Designing a minibinder against a cyclic nucleotide-binding domain

This site, on a cyclic nucleotide-binding domain-containing protein from Bacteriovoracales, posed a problem of mixed chemistry. A 71-residue helical binder had to cover hydrophobic and aromatic side chains while also satisfying the acidic groups, hydroxyls and exposed backbone around them. All structures and binding effects here were computed, and none was checked by experiment.

Target: MVTSIEEQIIDKLLRRGERITYSATSNLFYEGQIPVVAYLILSGNVHLTKNKKIKSTIGPGSLIGVKELMKNDAVEFSAVIMPETEVCFLSRSDIFDIMEERSDLSEHINQLLTA

Starting binder and first working design: QNAERRKARERLLGLFAHRLNQAKDQSRGTPEFREKARELLAEYAEEAKKKGFPQEYIDEVEAIIRFLLRQ

In silico complex, binder last:
């Protein structure tokens, strides 16, 4: 019985973020962009591309751009979403609020930032 | 409250950064993107003014536009 910790993490993040559904192919990030929000993928697929080549595909439950957002670093890959992808974006303050709660979610974010 | 204003600022910036990326995706070339970006910058400035955000927030949107113009 694994009600995954990832589902509990997703649910907590949904309460803080804003949901967006895309009807067309879009870039959540352009390679080299310094993010102003992070994204949680709720449904659909995201291609991480570099030099117009797909390097990986990520699916629901993935957080992207958190480390770069919090460190003011440029992302290495463009994040290209396919039509009918739904995401939830989180601001820097949303991430700080999560870290201040001292929960299993805050520890997950801390591990992500220190890795 | 400062925390709530900071969150509102960050959400507005995030929404407009998102819309700028979409405008770049949907534009056929630099002139079309530049026109869409100018319209978005004006819209952002009006929303920021209504919310009482400092002028330097416009600088952040302009920096995003400059980045996207190089793409």
């Amino acid at each position: 019985m694994v009600t995954s910790i990832e589902e509990q993490i997703i649910d907590k993040l949904l309460r803080r973020g804003e949901r967006i559904t895309y009807s067309a192919t879009s870039n959540l990030f352009y390679e080299g962009q310094i993010p102003v929000v992070a994204y949680l993928i709720l449904s659909g697929n995201v291609h991480l591309t570099k030099n117009k080549k797909i390097k990986s595909t990520i699916g629901p439950g993935s957080l992207i751009g958190v480390k770069e957002l919090m460190k003011n670093d440029a992302v290495e890959f463009s994040a290209v979403i396919m039509p009918e992808t739904e995401v939830c974006f989180l601001s820097r303050s949303d991430i700080f609020d999560i870290m201040e709660e001292r929960s299993d979610l805050s520890e997950h974010i801390n591990q992500l930032l220190t890795a | 409250q400062n925390a709530e204003r900071r969150k509102a600022r960050e959400r507005l910036l995030g929404l407009f950064a998102h819309r700028l990326n979409q405008a770049k995706d949907q534009s056929r070339g630099t002139p079309e993107f530049r026109e869409k970006a100018r319209e978005l910058l004006a819209e952002y400035a009006e929303e920021a003014k209504k919310k009482g955000f400092p002028q330097e927030y416009i600088d952040e949107v302009e920096a995003i536009i400059r980045f996207l113009l190089r793409q």

Design 1. N21F replaced a first-helix asparagine that hydrogen-bonded to target Q33 and the backbone of N27 and L28, and rested on Y30. With this swap, the binder was expected to bind far less tightly. The ring lay against target L28, Y30 and Q33 without those bonds, and binder K24 lost Y30. It was probably too bulky here.

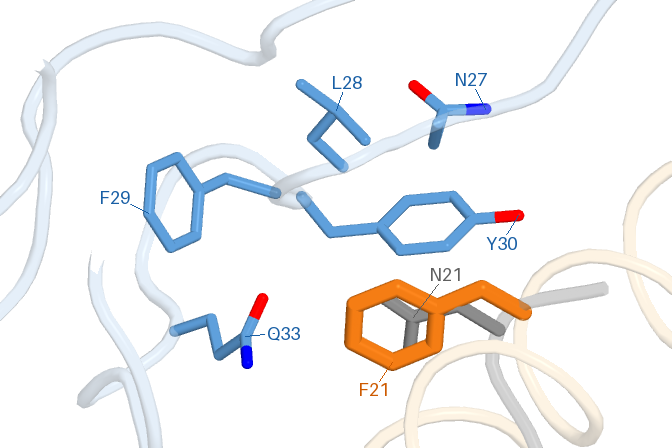
N21F beside target N27, L28, Y30 and Q33, with the old side chain gray, the new one orange and target residues blue. These views use one predicted model apiece and draw its polar contacts as dashes; the description keeps to bonds found in a majority of the models.

Design 2. K7R changed a lysine that touched target S93 and formed a salt bridge with D97. Predicted association with the target seemed to hold. Arginine kept these contacts, suggesting that either positive side chain served. The working design kept lysine.

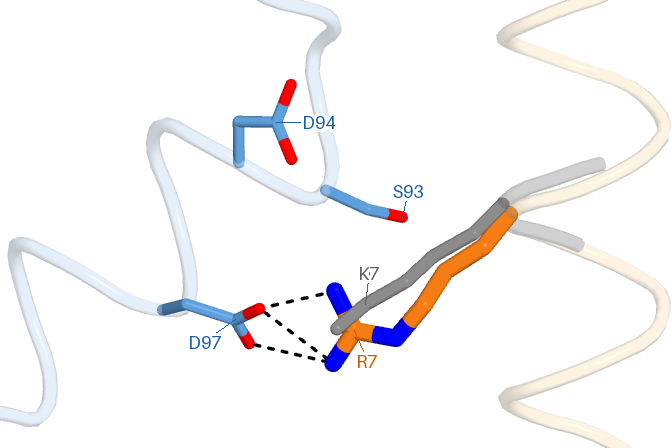
K7R with target S93, D94 and D97.

Design 3. E10Q+L13F+I64N+F67M altered the glutamate hydrogen-bonded to target S91 and S93, the leucine on V36, an isoleucine grazing Q33 and V36, and the phenylalanine on Y30, G32 and Q33. The modelled verdict was a probable large impairment. No reliable bound arrangement emerged, so contacts could not explain it.

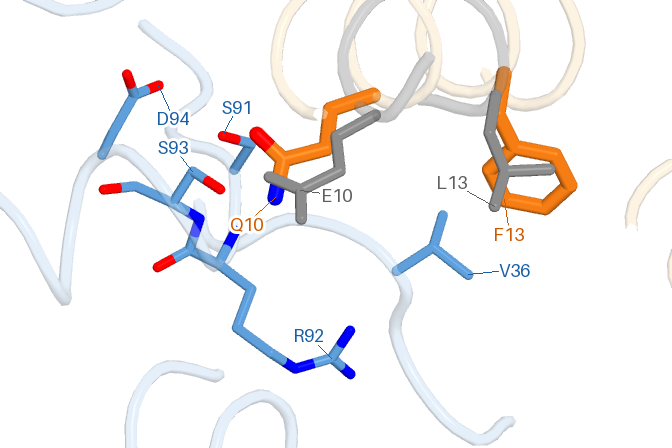
E10Q and L13F, overlaid on the earlier pose, near target V36, S91 and S93.

Design 4. K24R exchanged a lysine lying against target Y30. Predicted recognition was about equal to that of the working design, which stayed unchanged. Arginine lay on the same ring, apparently an equivalent fit, and binder Q71 also reached it.

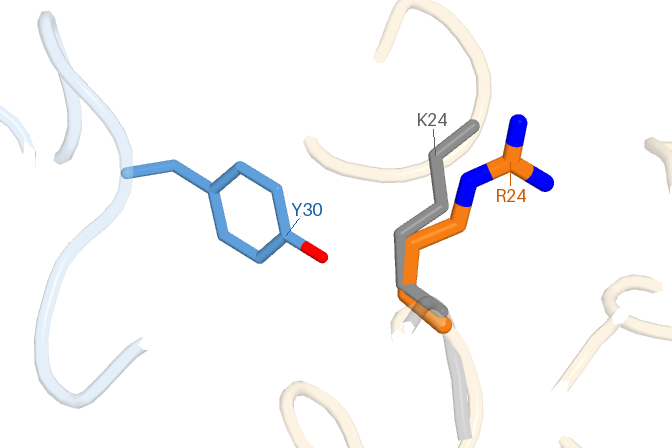
K24R with target Y30.

Design 5. F67T replaced the third-helix ring covering target Y30, G32 and Q33. The binder was expected to bind less tightly. Threonine only brushed target Q33. The lost cover probably mattered in this setting, although binder Q71 gained contact with Y30.

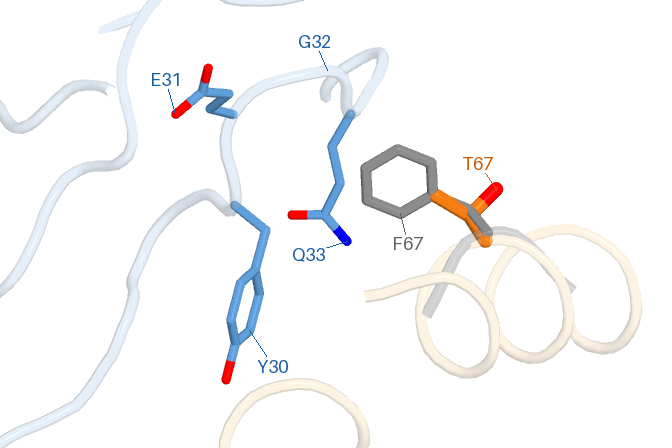
F67T beside target Y30, G32 and Q33.

Design 6. R11Y replaced an arginine that hydrogen-bonded to the target R16 backbone and formed salt bridges with E18 and D94. Modelled association appeared to hold, and the swap was not kept. Tyrosine retained the backbone bond, hydrogen-bonded to target D94 and lay against E18, F89 and S91. This packing, with a new bridge from binder K7 to D94, may have offset the lost charge.

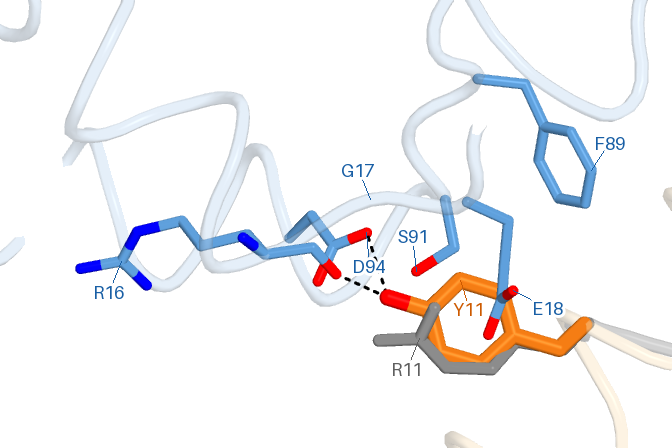
R11Y among target R16, E18, F89, S91 and D94.

Design 7. E10D shortened the acid bonded to target S91 and to the side chain and backbone of S93. The prediction was a probable wash, leaving the working design unchanged. Aspartate gave up target S91 but held S93 as before, suggesting that S93 was the more important partner.

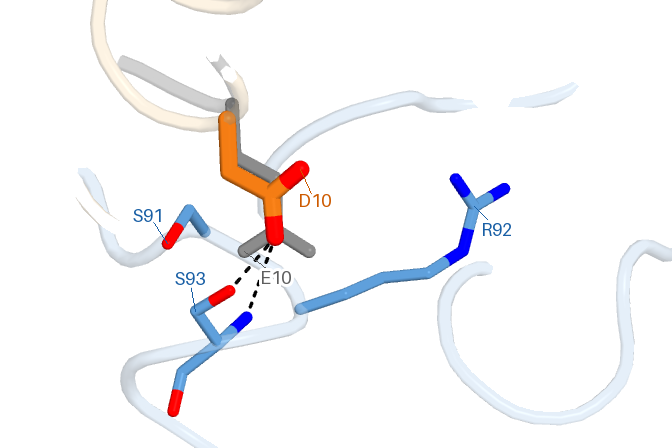
E10D with target S91, R92 and S93.

Design 8. E10T put a neutral, branched residue in place of that same glutamate on target S91 and S93. Predicted recognition was far poorer than in the working design. Threonine sat against target F89, L90 and S91, hydrogen-bonding to S91 and D94. Binder K7 lost its bridge to target D97, and binder R11 lost its bonds to R16 and D94. Without the hold on S93, the helix apparently shifted.

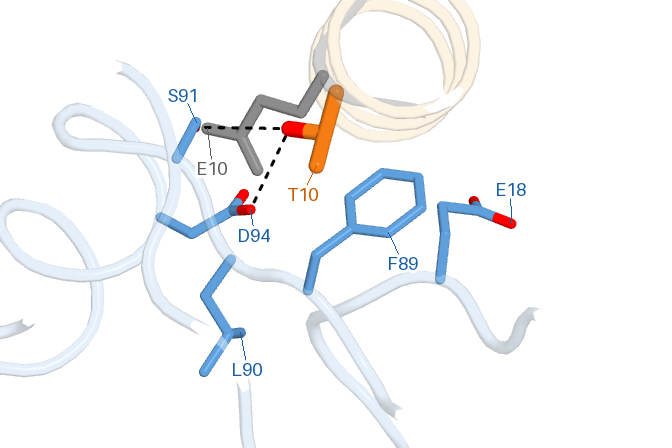
E10T near target F89, L90, S91 and D94, with the old binder overlaid on the new pose.

Design 9. N21I replaced the asparagine bonded to target N27, L28 and Q33. The binder was expected to bind about as tightly, and asparagine stayed. Isoleucine nestled against target N27 and Y30 without hydrogen bonds. Their loss alone therefore seemed insufficient to explain design 1, pointing to size or shape.

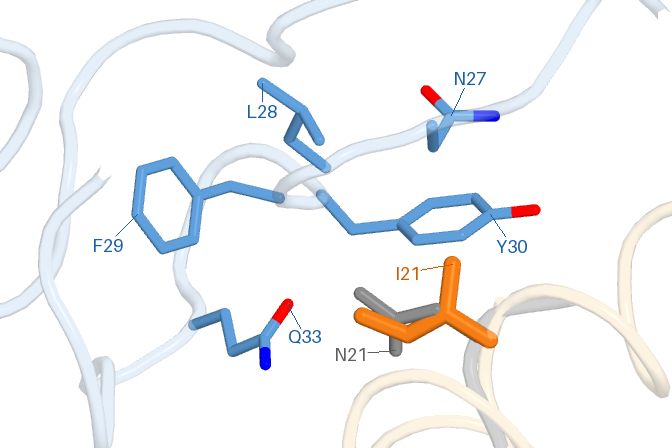
N21I beside target N27, L28, Y30 and Q33.

Design 10. R11N+L13S+N21S+F67K changed the binder's contacts with target R16, E18 and D94, with V36, and with the loop around Y30. Predicted association seemed to deteriorate sharply. The model found no dependable placement, leaving the responsible swap unknown.

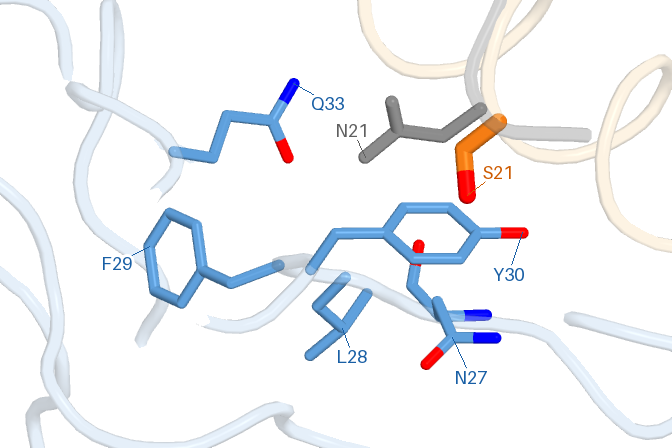
N21S, overlaid on the earlier pose, near target N27, L28, Y30 and Q33.

Design 11. H18N replaced a histidine that touched target I20 and Y22 and hydrogen-bonded to Y22. The computed result was a probable improvement, and this became the working design. Asparagine stayed on target I20 and bonded to both Y22 and Y39. The smaller side chain may simply have fitted better between them.

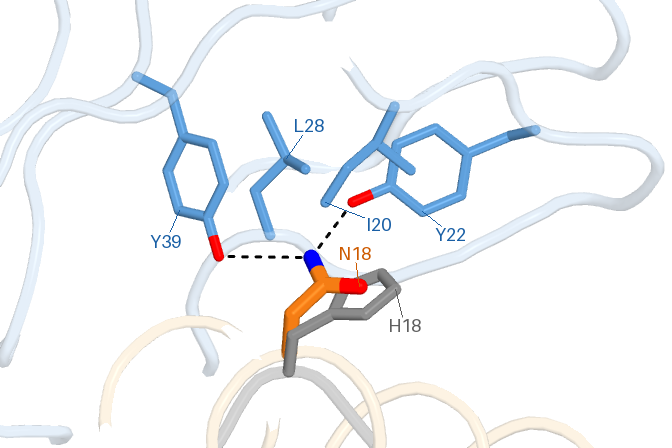
H18N with target I20, Y22 and Y39.

Design 12. R11Y+N18S+D25H+F67Y altered residues engaging, respectively, target R16, E18 and D94; I20, Y22 and Y39; S26, N27 and Y30; and Y30, G32 and Q33. Predicted recognition was much poorer than in the working design. Binder Y11 packed without polar bonds, S18 kept only target Y22, H25 lost the N27 backbone, and Y67 left Y30 while bonding to the E31 backbone. The losses may have added up, since R11Y alone had been tolerated.

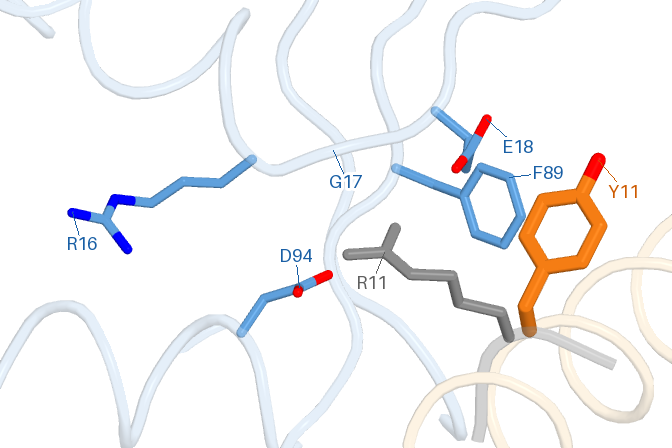
R11Y with target R16, E18, F89 and D94.

Design 13. R6M+E10A+L15F+A17L changed the acid holding target S91 and S93, the leucine on F89, and residues 6 and 17, which skimmed S93 and V36. The binder was expected to bind far less tightly, and no trustworthy complex formed. Removing the acid was a plausible cause, given design 8, but was not isolated.

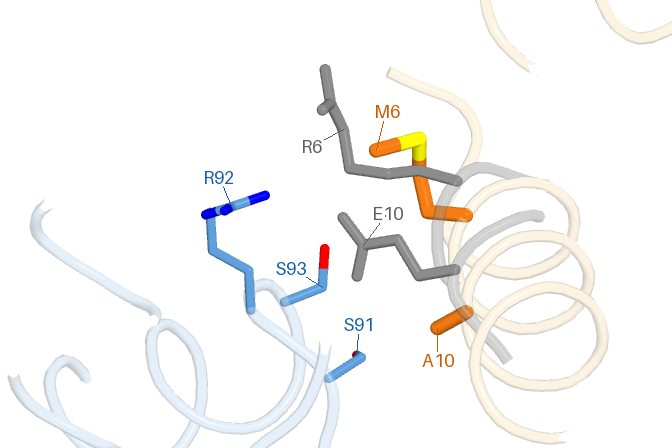
E10A and R6M, overlaid on the earlier pose, near target S91, R92 and S93.

Design 14. R11T+N18D+F67A+L68Q replaced the arginine on target R16, E18 and D94, the asparagine bonded to Y22 and Y39, and the hydrophobic pair on Y30. Modelled association seemed to hold, and the swaps were not adopted. Binder D18 kept the tyrosine bonds, T11 merely touched target E18, and A67 made no lasting contact. Binder K7 took over target R16 and D94, leaving D97, and binder Q68 bonded to Q33. These may have compensated, so F67 was not always indispensable.

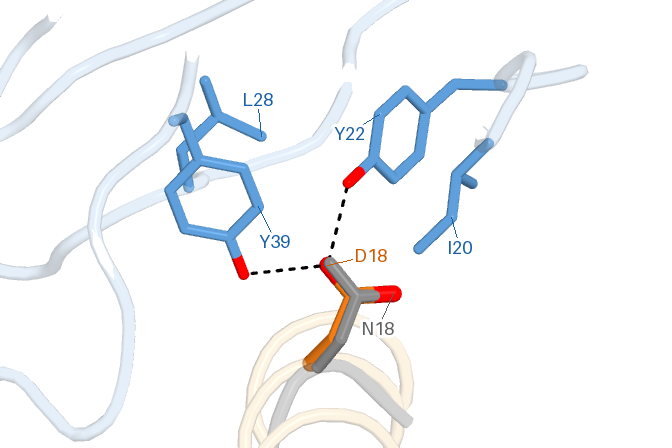
N18D with target I20, Y22 and Y39.

Design 15. E10D+R11K+L15R+N18I changed the residues on target S91 and S93; R16, E18 and D94; F89; and I20, Y22 and Y39. The computed verdict was a probable improvement, and all four swaps entered the working design. Binder D10 held target S93, while K11 kept R16 and D94 and touched F89. Binder R15 lay on target F89 and took over the E18 salt bridge. Binder I18 traded hydrogen bonds for packing against target I20, V37, Y39 and F89. Shared charge pairing and broader hydrophobic contact plausibly helped, though no single swap could be credited.

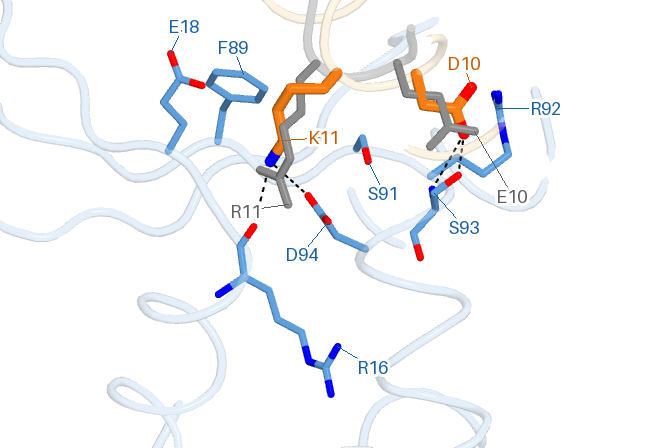
R11K and E10D with target R16, E18, F89, S93 and D94.

Design 16. R6V+L13D+N21M+I64S changed an arginine grazing target S93, the leucine and isoleucine on V36, and the asparagine bonded to N27, L28 and Q33. Predicted recognition was poorer than in the working design. Binder V6 and D13 scarcely met the target, S64 lost contact, and M21 lay against target N27, F29 and Y30 without hydrogen bonds. Binder I18 also left target V37. Polar replacements around V36 may have contributed, even though binder A17 now touched it.

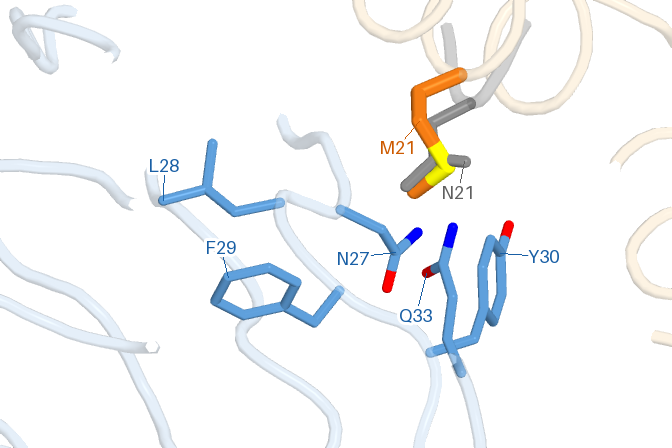
N21M beside target N27, F29, Y30 and Q33.

Design 15 was the best overall. It carried E10D+R11K+L15R+H18I relative to the start and was predicted to bind far better, with a confidently modelled interface.

Final binder: QNAERRKARDKLLGRFAIRLNQAKDQSRGTPEFREKARELLAEYAEEAKKKGFPQEYIDEVEAIIRFLLRQ

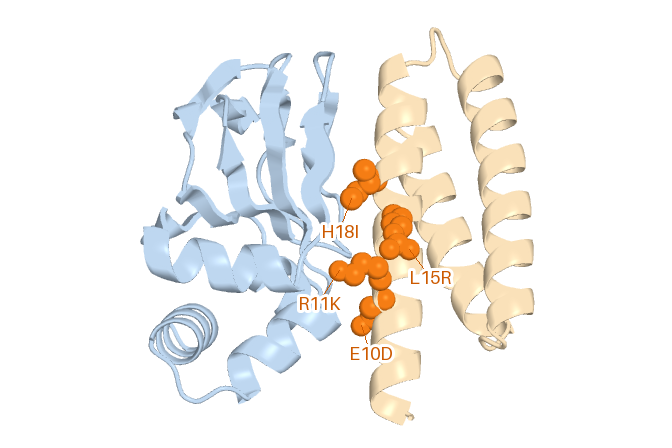
The final complex, with the target pale blue, the binder pale orange and side chains differing from the start as orange spheres.

The predictions favored a first helix whose chemistry changed along its length. At one end, they favored an acid at binder position 10 to hold target S93, with positive side chains at 7, 11 and 15 facing D97, D94 and E18, although the charge at 11 was replaceable. In the middle, asparagine at 18 outdid histidine, and isoleucine there belonged to the best combination. At the other end, they supported a modest-sized asparagine or isoleucine at 21, lysine or arginine at 24 against target Y30, and a retained D25 bonding to N27 and Y30. The best design also kept hydrophobic L13 and I64 on target V36, and F67 and L68 on Y30. The predictions argued against losing the acid at 10, placing a bulky ring at 21, or shrinking F67 without compensating contacts.